Engineer: Which surface of the target does this binder cover?

Analyst: The target is a GDP-mannose pyrophosphatase from Flavobacteriaceae, possibly one domain of it. The binder covers an exposed strand edge, the neighboring helix and an acidic loop. All structures and binding outcomes here are computed predictions, not measurements.

Engineer: The target sequence is: MKYNVLNEKLVYNGFLKIKKATIIHDSFYKETSITCSREMLDRGDSVAVLLHEKDTNQLIFINQFRYPTIKKGTGWLKEIPAGELEFDEDPVECAIREVKEETGYKVNCLDHVSTFYATPGGSSERMYLYFGEVVEKDKEFIGGGVQEENEDILLCKFDASKIDTLLKSGIINDAKSIIALQWFIINKLK

The starting 64-residue minibinder is: MVRYMHFELDRPDGSILVVVVELLPGGYVNVRSVRESDSDPGVKVDMDAEDEEQLRRAVEAARQ

This is the structural model for those sequences.
Amino acid sequence: MKYNVLNEKLVYNGFLKIKKATIIHDSFYKETSITCSREMLDRGDSVAVLLHEKDTNQLIFINQFRYPTIKKGTGWLKEIPAGELEFDEDPVECAIREVKEETGYKVNCLDHVSTFYATPGGSSERMYLYFGEVVEKDKEFIGGGVQEENEDILLCKFDASKIDTLLKSGIINDAKSIIALQWFIINKLK
Amino acid sequence: MVRYMHFELDRPDGSILVVVVELLPGGYVNVRSVRESDSDPGVKVDMDAEDEEQLRRAVEAARQ
């Protein structure tokens, strides 16, 4: 199965970068190739981290405003810490930096859970999902996000012994966070 | 499952190296990235023999 990008141009260049392309690609049927126009939100990859605070048995989440969600919810989402890679930044370094900035926790050891496309129907973004263990004293910084970037982040915690109830409640409705919690049930709670 | 560890290594000139390692099965360690702490993320540096020995000790200590 083959494809070729015949042309590609940046059609919106704001905070979001939208590209539009003419593409020719093979069909699953034996006919001629398909020529079509496609649009893409072209952005860098992201990291996300599920932290288990072992001594308190809490899972570390954050709460922040998410403009795209306001029509179907409050606009404030509870999510695991996450953020975008800087140019050429190592994903593990990024994960440690984002955890520090958002939650104030220092974490030096991470397990890779999965790397996946967040929304492949419209975005180039992949997400590197990690897991780490901390204790309460590892909160060495204030957290709360980067004020210079207008980030406003509140730390929140959930009891790891009640994850199945948390998932059933619908309170957590962010994909990366659901994936992380289900992974935790399978791999850490048994 | 792949485990990563992050270390900061002091150099004699006062600079700090940020090192990410990948812990592999069988106790094998793969150095994934090395950077000076005050550099841009894409600027890679090489470790010298003293850096490598410092890293080896740090990894052993972290593994207990």

How do they meet?

Analyst: The binder's first strand pairs with the target's edge, through backbone hydrogen bonds from Val2, Tyr4 and His6 to the target's His112, Leu110 and Asn108. Its second and third strands face the target's Asp90, Val92 and Glu93. Each step is compared with the parent, the best design so far.

Engineer: The first mutation is tyrosine 4 to phenylalanine. Tyr4 rests against the target's Val92 and Tyr130. What happens?

Analyst: Predicted binding is about the same, so the parent stays. Phe4 keeps that packing and the backbone bond to Leu110, suggesting the hydroxyl adds little. Elsewhere, the binder's Ser33 loses its hydrogen bond to the target's Glu93.

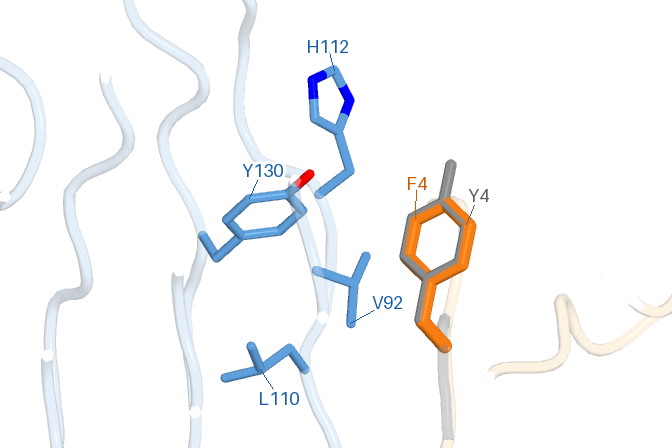
Tyrosine 4 to phenylalanine near Val92, Leu110, His112 and Tyr130, with the old side chain gray, the new one orange and target residues blue. In every panel, a dashed line is a polar contact in that particular model; some don't hold up in repeat predictions, and the text doesn't count them.

Engineer: What about valine 2 to histidine, where the backbone bonds to the target's His112?

Analyst: It performs comparably in silico and is not kept. The bond survives, as a main-chain interaction can with a different side chain. The binder's Val20 and Ser33 lose contact with the target's Glu93, at no evident cost.

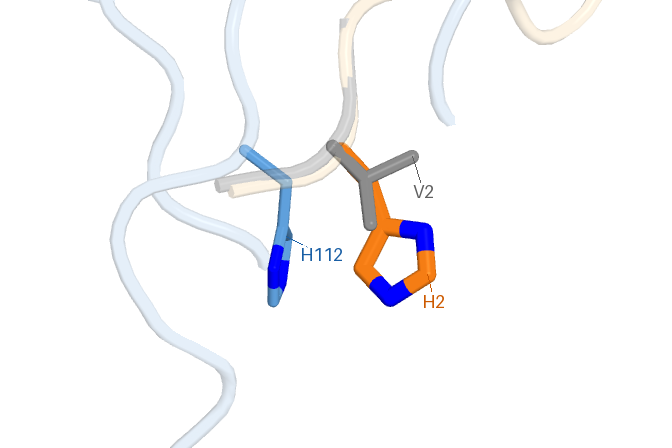
Valine 2 to histidine beside the target's His112.

Engineer: Next come valine 20 to alanine and arginine 35 to methionine. Val20 packs against the target's Val92 and Glu93, and Arg35 forms a salt bridge with Glu93.

Analyst: The pair is predicted to destabilize the complex severely and is dropped. No reliable binding arrangement emerges. Alanine offers less nonpolar surface and methionine has no charge, so either could weaken the hold on the helix, but their effects cannot be separated.

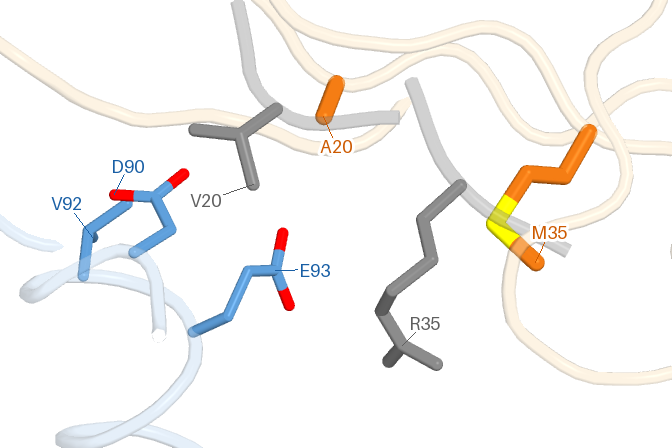
Valine 20 to alanine and arginine 35 to methionine, with the target's Asp90, Val92 and Glu93.

Engineer: Ser33 hydrogen-bonds to the target's Glu93. How does serine 33 to tyrosine fare?

Analyst: The modelled interface is no better or worse, and serine stays. Tyr33 also bonds to Glu93 and leans on the target's Asp90, while the binder's Val20 loses touch with Glu93. The gain and loss may cancel.

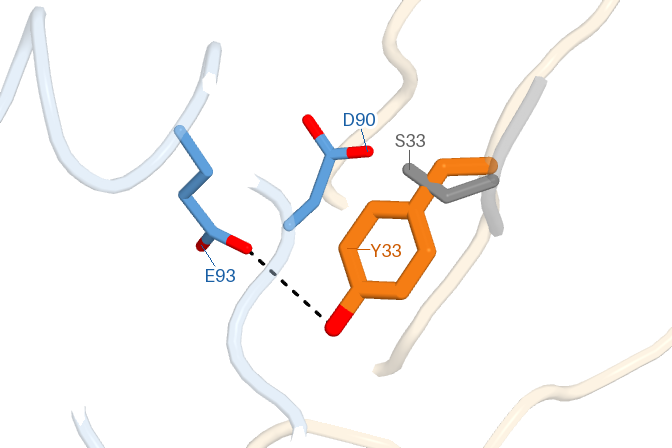
Serine 33 to tyrosine near the target's Asp90 and Glu93.

Engineer: And arginine 32 to glutamine? Arg32 lies against the target's Asp90 and forms a salt bridge with it.

Analyst: Predicted binding is stronger, and this becomes the parent. Gln32 hydrogen-bonds to Asp90. The binder's Ser33 trades its Glu93 bond for packing on Asp90, and its Pro41 reaches the target's Glu86. Perhaps the shorter, neutral side chain lets the binder settle better against the loop.

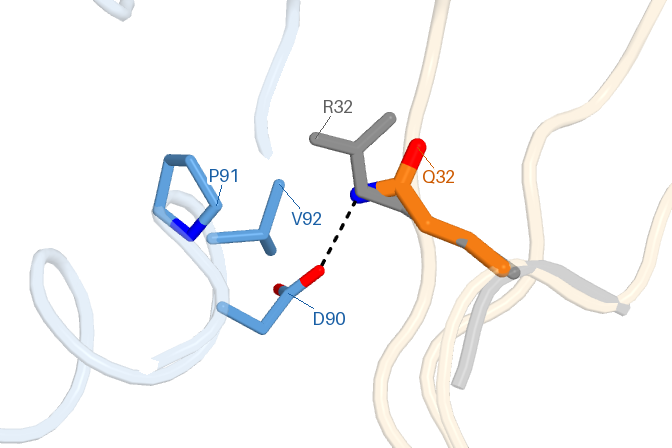
Arginine 32 to glutamine, with the target's Asp90, Pro91 and Val92.

Engineer: Now arginine 3 to isoleucine. Arg3 packs against the target's Cys109 and pairs its charge with Asp111.

Analyst: This underperforms badly in silico and is discarded. The binder has no dependable placement. Isoleucine suits a strand but cannot form a salt bridge, which suggests that the charge pair helps anchor this edge.

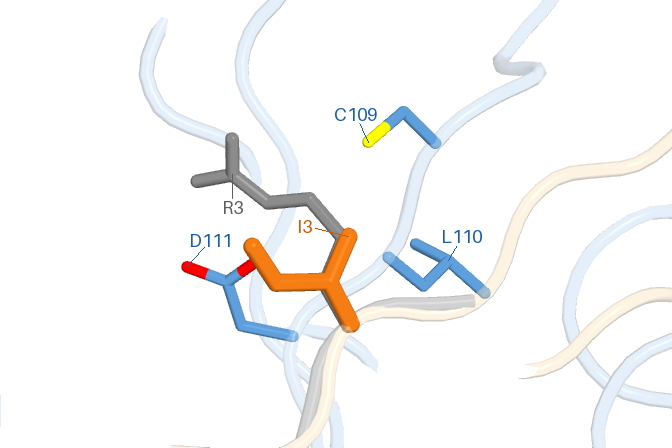
Arginine 3 to isoleucine opposite the target's Cys109, Leu110 and Asp111.

Engineer: Met5 also touches the target's Cys109. What does methionine 5 to asparagine do?

Analyst: The modelled interface deteriorates, so methionine remains. Asn5 still touches Cys109, so the contacts alone don't explain it. A short polar side chain may cover cysteine less well, and asparagine is generally less suited to strands.

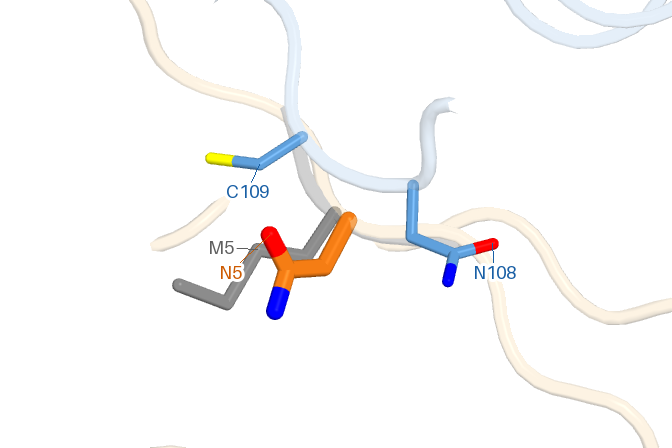
Methionine 5 to asparagine near the target's Asn108 and Cys109.

Engineer: Take arginine 3 to glutamate with serine 33 to glycine. Arg3 contacts the target's Cys109 and Asp111, and Ser33 now rests on Asp90.

Analyst: Predicted binding is far weaker, and neither is kept. No convincing complex forms in the model. Glu3 would put a negative charge beside Asp111, while glycine removes a side chain and may loosen its strand. The isoleucine result makes position 3 a suspect, though glycine could contribute.

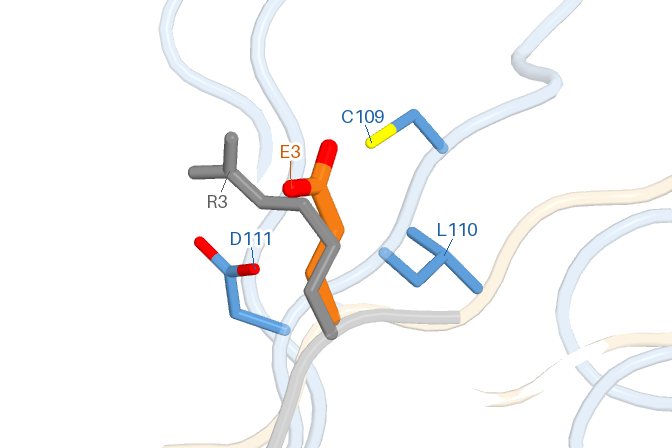
Arginine 3 to glutamate, overlaid on the parent's pose, with the target's Cys109, Leu110 and Asp111.

Engineer: In the parent, the binder's loop residue Lys44 hydrogen-bonds to the backbone of the target's Asp88. What about lysine 44 to phenylalanine?

Analyst: Predicted binding is essentially unchanged, and the parent stands. Phe44 only grazes Asp88 and Asp90, while the binder's Ser33 gains a hydrogen bond to Asp90. The lysine's bond may be minor, or the new one may compensate.

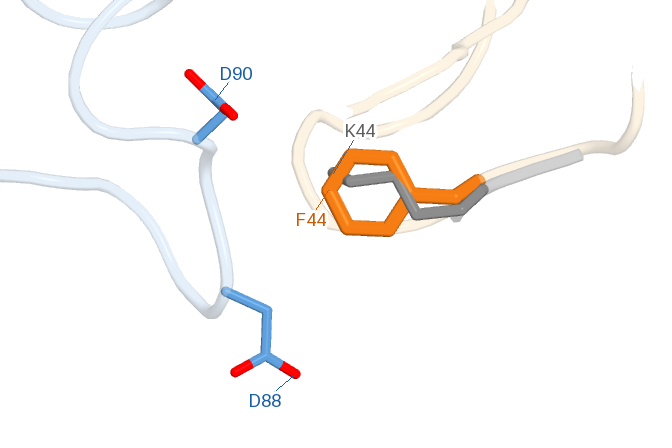
Lysine 44 to phenylalanine near the target's Asp88 and Asp90.

Engineer: Then histidine 6 to glutamine. His6 packs against the target's Ile96 and Asn108, and has a further hydrogen bond to Asn108 besides the backbone pairing.

Analyst: The mutation is predicted to stabilize the complex and is carried forward. Gln6 keeps the Ile96 packing and the backbone bond but loses the other Asn108 contacts. A flexible side chain may fit more easily than a ring, though the contacts don't account for the gain.

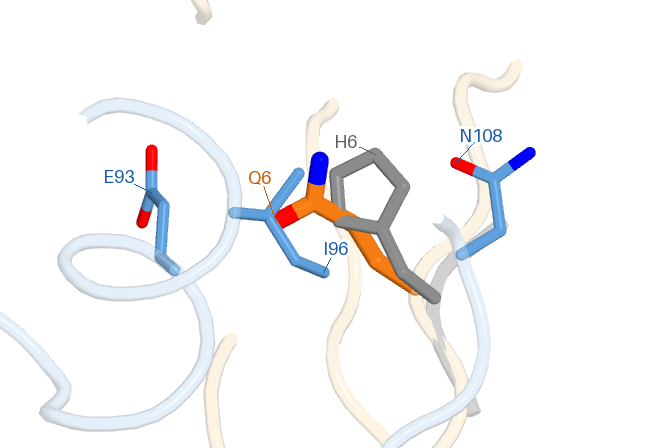
Histidine 6 to glutamine, with the target's Glu93, Ile96 and Asn108.

Engineer: How about arginine 3 to phenylalanine with glutamine 32 to lysine? Arg3 meets the target's Cys109 and Asp111, and Gln32 bonds to Asp90.

Analyst: The modelled interface deteriorates sharply, so both are rejected. Phe3 lies against Asp111 without a salt bridge and leaves Cys109. Lys32 hardly reaches Asp90, despite the opposite charge. The loss fits the other Arg3 replacements, but lysine may share the blame.

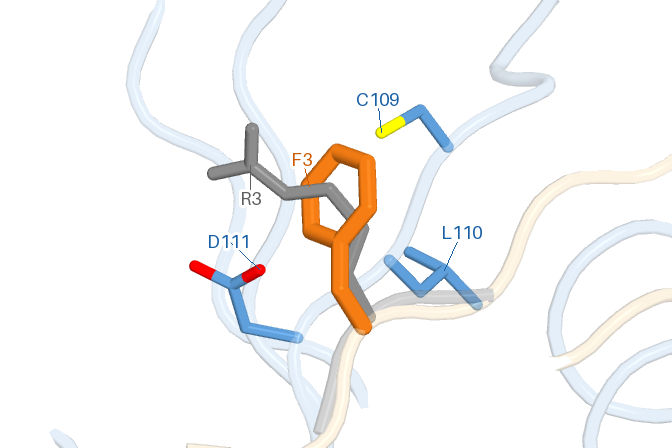
Arginine 3 to phenylalanine beside the target's Cys109, Leu110 and Asp111.

Engineer: Val2 still has its backbone bond to the target's His112. What follows from valine 2 to alanine?

Analyst: The variant matches the parent in silico, and valine stays. Ala2 makes the same bond. With histidine also tolerated, this position appears to contribute mainly through its backbone.

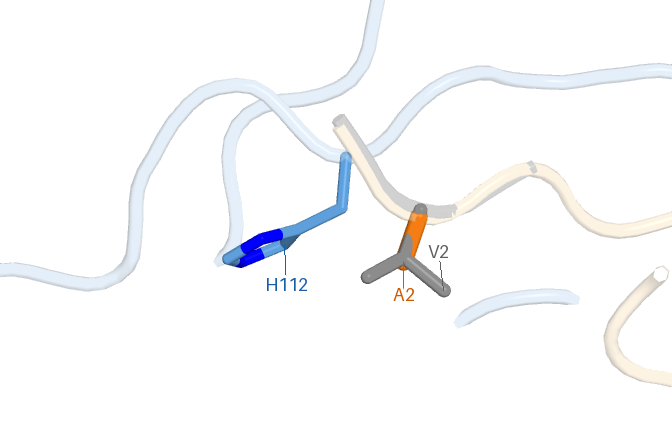
Valine 2 to alanine beside the target's His112.

Engineer: And valine 18 to phenylalanine? In this parent, Val18 packs against the target's Glu93.

Analyst: Predicted binding is weaker, so it is set aside. Phe18 makes no consistent target contact. The binder's Arg35 gains packing on Glu93, but its Val20 and Gln32 lose their contacts with the target's Asp90. The bulky ring probably shifts how the sheet sits.

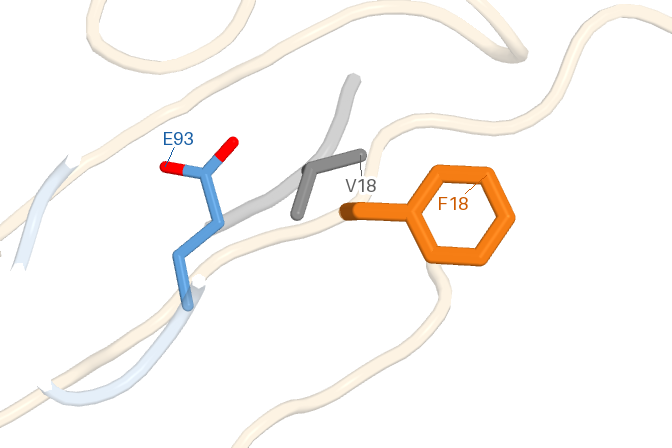
Valine 18 to phenylalanine near the target's Glu93.

Engineer: Consider tyrosine 28 to aspartate with lysine 44 to arginine. Tyr28, in the third strand, has no persistent target contact, and Lys44 bonds to the backbone of the target's Asp88.

Analyst: Together they outperform the parent in silico, and both are adopted. Arg44 keeps that bond, and Asp28 also stays clear of the target, so the contacts offer no explanation. Arginine might suit the acidic loop, or aspartate might help the binder's fold, but neither can be credited alone.

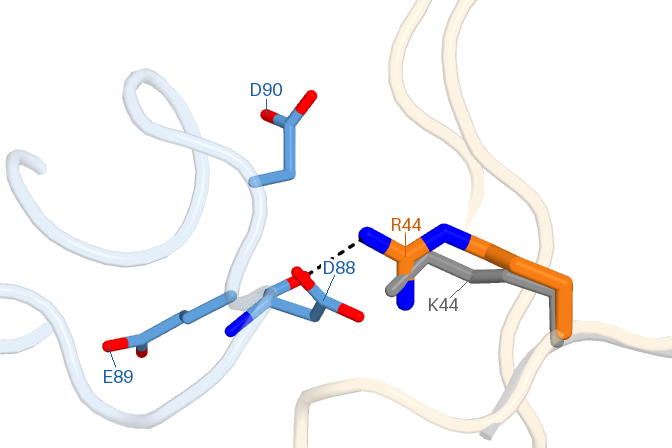
Lysine 44 to arginine, with the target's Asp88, Glu89 and Asp90.

Engineer: What about tyrosine 4 to proline with glutamine 6 to tyrosine? Tyr4 packs against the target's Val92 and Tyr130, Gln6 against Ile96, and both pair with the target's backbone.

Analyst: They are predicted to destabilize the complex greatly, and the parent is retained. The model finds no trustworthy placement. Proline lacks the amide hydrogen used in strand pairing and removes the aromatic ring, while Tyr6 may crowd Ile96. Neither effect is isolated.

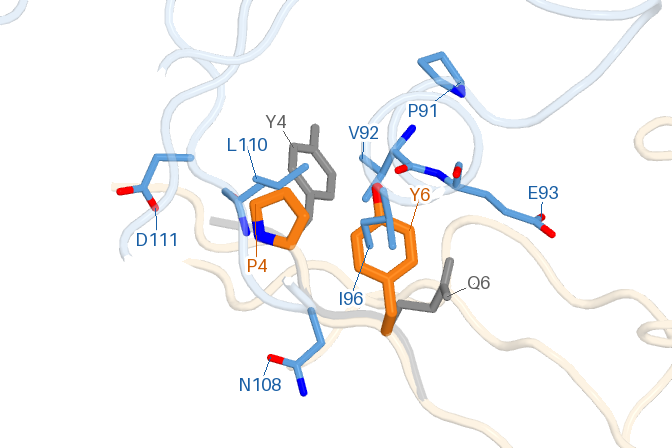
Tyrosine 4 to proline and glutamine 6 to tyrosine, overlaid on the parent's pose, with the target's Val92, Ile96, Asn108 and Leu110.

Engineer: Which design is best overall?

Analyst: The one combining arginine 32 to glutamine, histidine 6 to glutamine, tyrosine 28 to aspartate and lysine 44 to arginine. Its predicted binding is far stronger than the starting design's, and its interface is modelled with confidence.

Its sequence is: MVRYMQFELDRPDGSILVVVVELLPGGDVNVQSVRESDSDPGVRVDMDAEDEEQLRRAVEAARQ

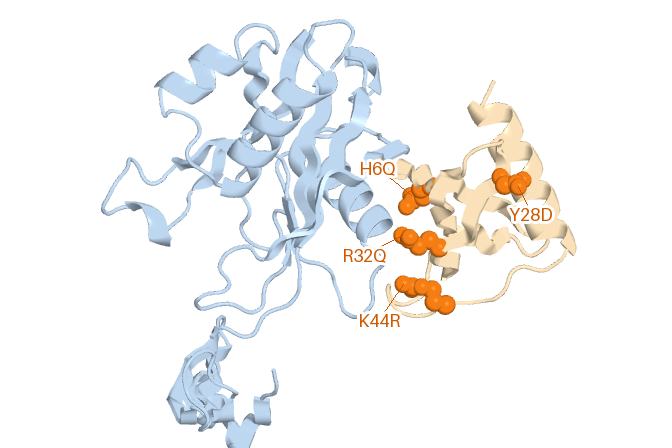
The final complex, with the target pale blue, the binder pale orange and side chains that differ from the start as orange spheres.

Engineer: So what does this target want from a binder?

Analyst: The predictions favor an unbroken first strand, paired through binder positions 2, 4 and 6. Position 2 tolerates varied side chains. Position 3 favors arginine against the target's Asp111, position 4 an aromatic ring against Val92 and Tyr130, position 5 methionine against Cys109, and position 6 glutamine against Ile96.

Over the helix, the favored design has compact valines at 18 and 20 and Arg35 paired with the target's Glu93, though 20 and 35 change only together. At the acidic loop, glutamine at 32 is preferred to arginine against the target's Asp90, so opposite charge is not automatically better. Arg44 and Asp28 are supported only as a pair.

The predictions argue against replacing Arg3, putting asparagine at 5 or adding a bulky ring at 18. Proline in the pairing strand is also best avoided, on chemical grounds and the evidence of a combined mutation.